Designing a minibinder against a Prosthecochloris plasmid stabilization protein

The binder covers a surface formed by two helices and the neighbouring strands of a plasmid stabilization protein from Prosthecochloris, where aromatic and aliphatic side chains lie among charged ones. Structures and outcomes here are computed rather than measured, with changes in binding reflecting how a structure predictor rates each variant's interface.

Target sequence: MNVYFSALAQKELQEAVSYYDEISPVLGDELLREVEQAKSNILSFPFAWSSAGKEQRKYVLPRFPYLIIYKVYCDRVVVAAFAHQHRLPEDYINRK

The starting binder, 63 residues long: QSAFEEASIIFELRTKIRLKMREKLEKAGISEETAGEILSEFMKILRKMTMEELEKLLEKLKQ

Co-folded model of the target and the binder:
């Protein structure tokens, strides 16, 4: 089973990485490493993380103020949003 | 869809290449600041590469 990022979630993650890269490239790398770890954790325990809506789940990054919003399908996990923790839920809930 | 899956795979390949390149620059004794500048320019190149080219590059970096 694989994890795929939606086009919007990819753009959101790229924007976050760019923000941290301008502060320090080490922070951009650390963000990406945490995202890779989050993907592994989600695949290991797809339903262990918080509910974020009907079929959506959220994974909170430990060191960065971001949420991974994802759905679990029969054959894959799709990340629908990579959202800052202070954004309103309607900005990211029930995306495709 | 194939286009959705391909785009996601390319995104992941670029991520893996970036992290592997950071590792190699660190082992070579390149400063954190200089490595960041190199990677910033390198990522611009990666955005232009095909999935096949990215796969080959990642394989070479693992050597």
């Amino acid at each position: 089973m694989n994890v795929y990022f939606s086009a919007l979630a990819q753009k959101e993650l790229q924007e976050a990485v760019s923000y941290y890269d301008e502060i320090s490239p080490v922070l951009g790398d650390e963000l990406l490493r945490e995202v890779e770890q989050a993907k592994s954790n989600i695949l290991s325990f797809p339903f262990a993380w918080s509910s974020a809506g009907k079929e959506q789940r959220k994974y909170v990054l430990p060191r960065f103020p971001y949420l991974i919003i994802y759905k679990v399908y029969c054959d894959r996990v799709v990340v629908a949003a990579f959202a800052h923790q202070h954004r309103l839920p309607e900005d990211y809930i029930n995306r495709k | 869809q194939s286009a959705f899956e391909e785009a996601s795979i390319i995104f992941e390949l670029r991520t893996k290449i970036r992290l592997k390149m950071r590792e190699k620059l660190e082992k070579a004794g390149i400063s954190e600041e200089t490595a960041g500048e190199i990677l910033s320019e390198f990522m611009k190149i990666l955005r232009k590469m095909t999935m096949e080219e990215l796969e080959k590059l990642l394989e070479k970096l693992k050597q």

The binder's first helix makes most of the contacts, running from target strand residues Y4 and F5 to the helix bearing D29 and L32. Each step is compared with the baseline, the best design so far.

Step 1, F4→A + E5→K + R22→A + G36→E, underperforms in silico and is dropped. The variant cannot be placed reliably on the target. It gives up the binder F4 ring, which lay against target Y4, F5, S6 and V78, and the salt bridges from binder E5 and R22 to target R76 and D29. Blame cannot be assigned to any one substitution.

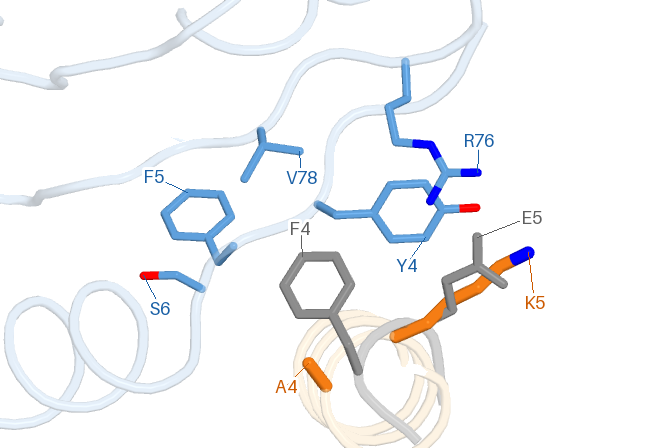
F4→A and E5→K overlaid on the earlier pose near target Y4, F5, S6, R76 and V78, with old side chains gray, new ones orange and target residues blue. Only one of the repeated predictions is pictured each time, with dashes for its possible hydrogen bonds; the description keeps to bonds found in a majority of the models.

Step 2, E32→S, leaves the modelled interface essentially unchanged, and the baseline stands. In the binder's second helix, the glutamate rests against target V26, whereas serine only grazes it. This contact appears to contribute little.

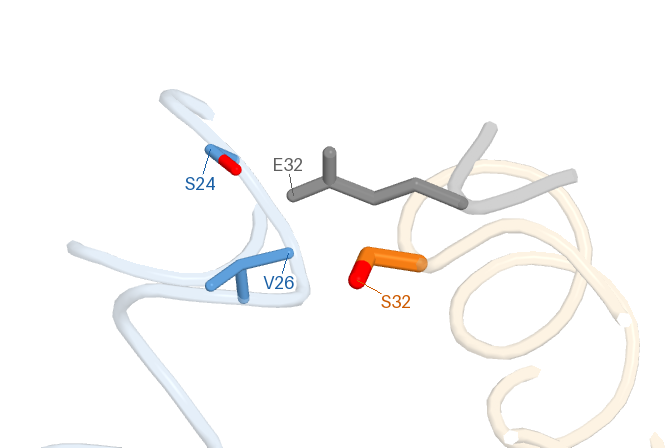
E32→S beside target S24 and V26.

With E5→L + F11→A + L39→I in step 3, the modelled interface deteriorates, so none is kept. No dependable binding mode emerges. Leucine cannot form the salt bridge to target R76, and alanine lacks the ring that covered target Q10, L13 and Q14; either loss could matter.

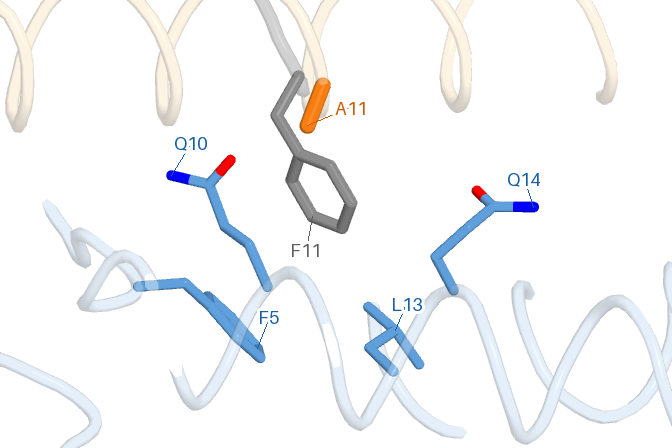
F11→A with target F5, Q10, L13 and Q14.

Step 4 makes the single substitution F4→I, which underperforms in silico and is discarded. The binder's position becomes uncertain even though the side chain remains hydrophobic. The patch around target Y4 and V78 seems to suit a flat ring better than a branched chain.

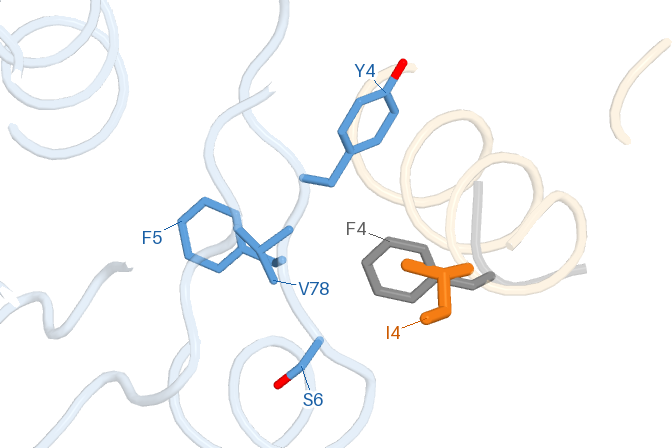
F4→I among target Y4, F5, S6 and V78.

In step 5, S8→G, the modelled interface deteriorates and the serine stays. Binder S8 touches target Y4 and hydrogen-bonds to the backbone of target F5; with glycine, no reliable complex is predicted. Losing the hydroxyl is a plausible cause, as is glycine's tendency to loosen a helix.

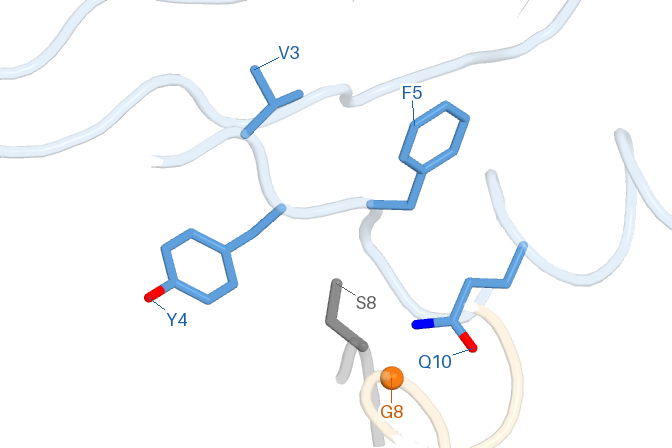
S8→G next to target V3, Y4, F5 and Q10.

Step 6 tries R22→S, and the modelled interface improves greatly, making this the new baseline. Late in the first helix, arginine's packing and salt bridge with target D29 give way to a serine hydrogen bond to the same residue. Binder R18 already pairs with D29, so a small neutral partner may fit better than a second long cation. Binder F4 also loses contact with target F5 and S6, keeping Y4 and V78.

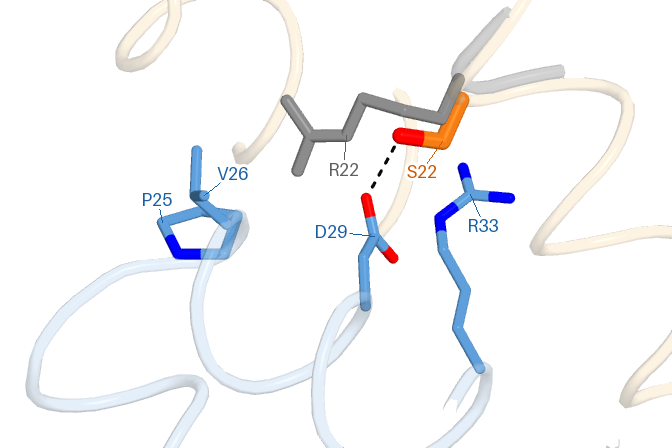
R22→S with target P25, V26, D29 and R33.

Step 7, E5→D, underperforms in silico by a wide margin and is rejected. Aspartate retains both the contact with target Y4 and the salt bridge to target R76, so its own contacts do not explain the drop. Neighbouring binder F4 trades target V78 for S6, suggesting that the shorter acid shifts this end of the helix.

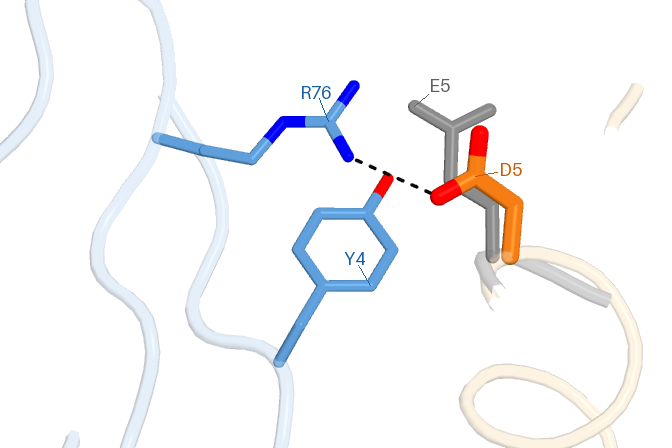
E5→D beside target Y4 and R76.

Step 8 combines F4→Y + E12→R + K16→E + E32→F. The modelled interface deteriorates sharply, and the baseline holds. With the binder no longer placed convincingly, the cause is open. Candidates include the added hydroxyl near target Y4 and V78, and the charge reversal at binder position 12, which faces target K39.

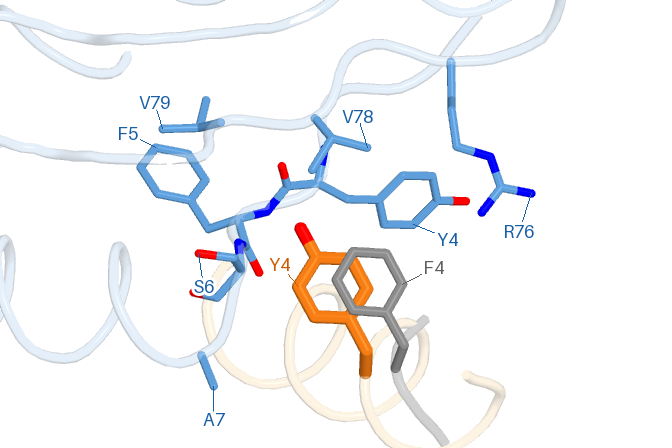
F4→Y overlaid on the earlier pose among target Y4, F5, S6, A7, R76, V78 and V79.

S8→M, in step 9, underperforms heavily in silico and is set aside. The prediction settles on no trustworthy arrangement. Methionine is bulkier than serine and cannot replace its hydroxyl at the target F5 backbone. Taken with the glycine result, this suggests a need for a small polar side chain.

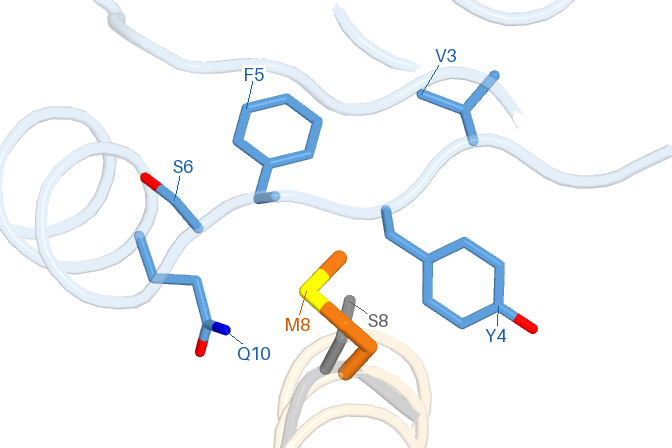
S8→M near target V3, Y4, F5, S6 and Q10.

Step 10 is F4→N, and the modelled interface deteriorates, so phenylalanine remains. Asparagine leaves target Y4 and V78 and only brushes A7. Binder S8 and F11 lose their contacts with target Y4 and F5 respectively, and a new hydrogen bond from binder R18 to the target P25 backbone does not compensate. The ring apparently helps seat its neighbours too.

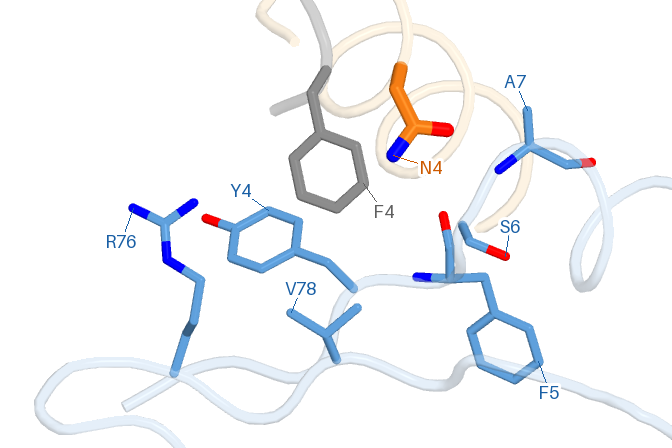
F4→N with target Y4, F5, S6, A7, R76 and V78.

In step 11, F4→M + E5→Q + R18→W underperforms badly in silico and is not carried forward. The complex is too uncertain to read. Besides losing the ring and the acid at the strands, the binder gives up R18, whose charge paired with target D21 and D29 while its stem lay against L32. These effects cannot be separated.

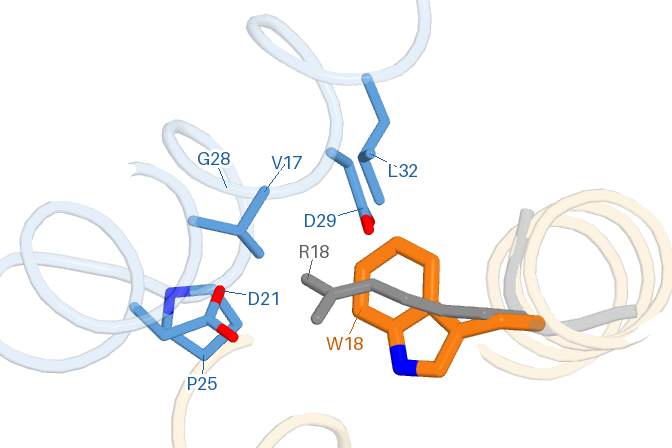
R18→W overlaid on the earlier pose by target V17, D21, P25, G28, D29 and L32.

Step 12 introduces T15→I, which strongly outperforms the baseline in silico and replaces it. Threonine, midway along the first helix, touched target L32; isoleucine keeps that contact and reaches E36. Exchanging a hydroxyl for more hydrocarbon probably covers the leucine and the glutamate's nonpolar stem more completely.

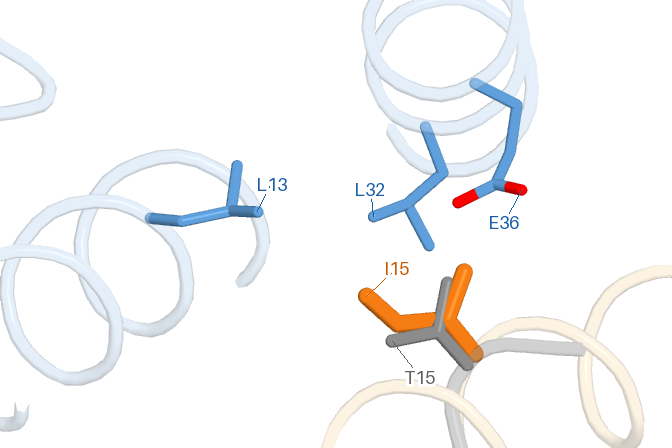
T15→I against target L13, L32 and E36.

With step 13, E12→S + E26→A + S40→K, the modelled interface improves, and all three enter the baseline. Binder E12 formed a salt bridge with target K39 but also sat near the like charge of target E36. Serine gives up both, barely reaching K39. Relief of repulsion may explain the gain, although the other two substitutions, which make no lasting target contact, could contribute.

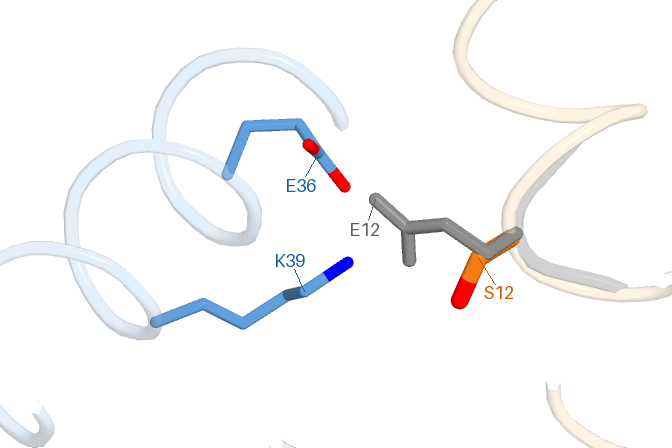
E12→S facing target E36 and K39.

Step 14, F4→I + F11→V + L19→N, underperforms severely in silico and is abandoned. No credible docking remains. Both binder rings disappear, along with the leucine that lay across target D29, L32 and R33. Since F4→I alone unsettled the complex earlier, this says little about the other two.

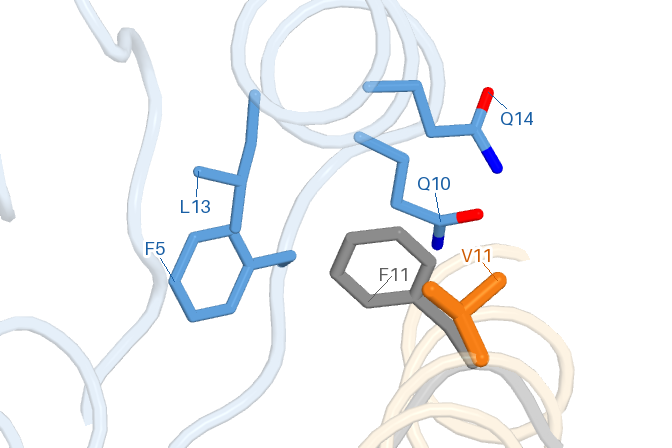
F11→V overlaid on the earlier pose near target F5, Q10, L13 and Q14.

Step 15 brings A7→G + S8→N + F11→Y + E32→N; the modelled interface deteriorates steeply and the baseline is retained. Asparagine at binder position 8 preserves the backbone hydrogen bond to target F5, while tyrosine keeps target F5, Q10 and L13 but loses Q14. Binder F4 regains target F5. Such modest contact changes do not account for so large a decline.

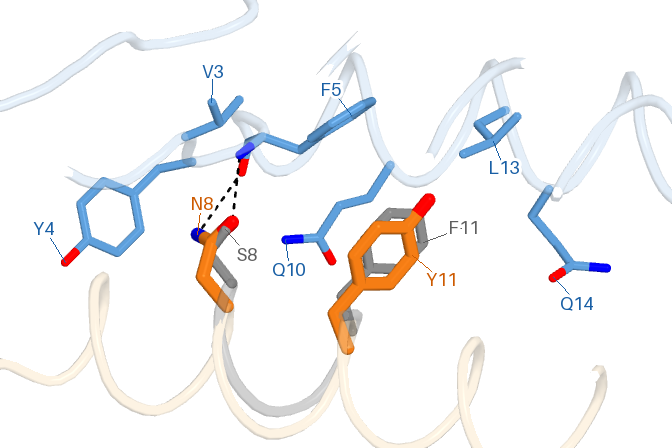
F11→Y and S8→N with target V3, Y4, F5, Q10, L13 and Q14.

In step 16, F11→L + S22→R + M51→P underperforms in silico and is left behind. Leucine reaches target Q10 and Q14 but not the hydrophobic F5 and L13. Arginine restores the salt bridge to target D29 that fared less well than serine, and proline may disturb the binder's third helix. Binder F4 also moves from target Y4 toward F5, S6 and Q10. Any of these could contribute.

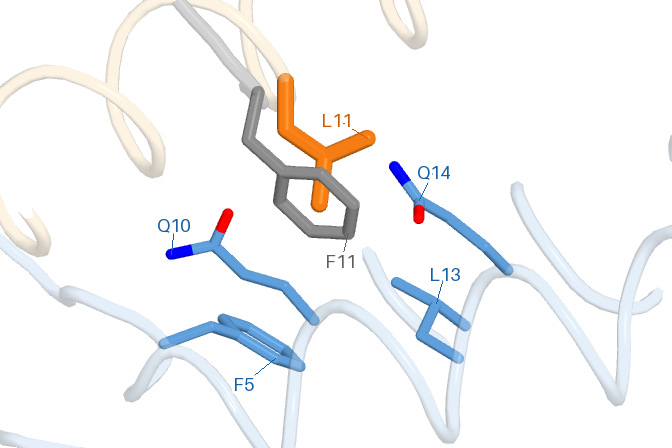
F11→L beside target F5, Q10, L13 and Q14.

Step 17, E6→R + I9→T + L39→I + R47→E, outperforms the baseline in silico and is adopted. Binder positions 6 and 47 make no persistent target contact, position 9 still just skims target Y4, and position 39 loses a marginal touch with target D29. Elsewhere, binder F4 gains target F5 and binder K16 settles against target E36. The benefit looks indirect and cannot be credited to one substitution.

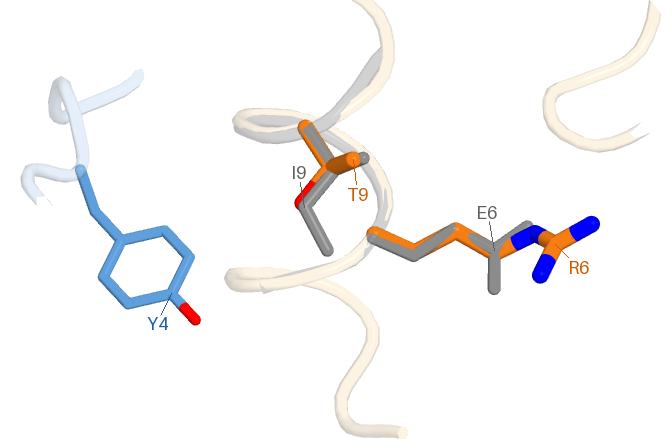
I9→T and E6→R near target Y4.

Step 18 tests F4→L + E5→Q + T9→Y + I15→L, and the modelled interface deteriorates greatly, leaving the baseline in place. Leucine at binder position 4 loses target Y4 and V78 and only grazes F5 and S6. Glutamine loses the salt bridge to target R76, tyrosine finds no stable partner, and leucine at binder position 15 keeps target L32 but not E36. Several supports weaken together.

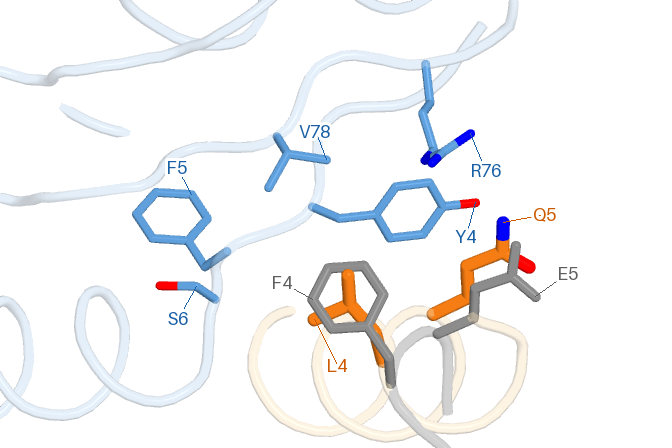
F4→L and E5→Q with target Y4, F5, S6, R76 and V78.

The best design is the one from step 17, carrying E6→R + I9→T + E12→S + T15→I + R22→S + E26→A + L39→I + S40→K + R47→E. It far outperforms the starting binder in silico, and its interface is predicted with confidence.

Its sequence: QSAFERASTIFSLRIKIRLKMSEKLAKAGISEETAGEIIKEFMKILEKMTMEELEKLLEKLKQ

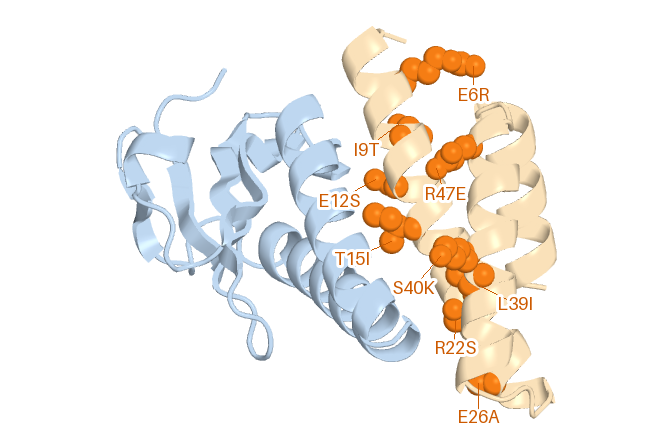
The whole final complex, with the target pale blue, the binder pale orange and side chains that differ from the start as orange spheres.

At the target's strands, the predictions favor phenylalanine at binder position 4 against Y4, F5 and V78, a full-length glutamate at 5 to reach R76, and serine at 8 to meet the F5 backbone. Along the target's helices, they favor isoleucine at binder position 15 over L32 and E36, and serine rather than arginine at 22 beside D29. Binder F11 on target F5, Q10, L13 and Q14, binder R18 between target D21 and D29, and binder L19 over target L32 also appear worth keeping, as does a neutral residue at binder position 12, though none was varied alone. The predictions argue against replacing the ring at position 4, shortening the acid at 5, or putting glycine or a bulky side chain at 8.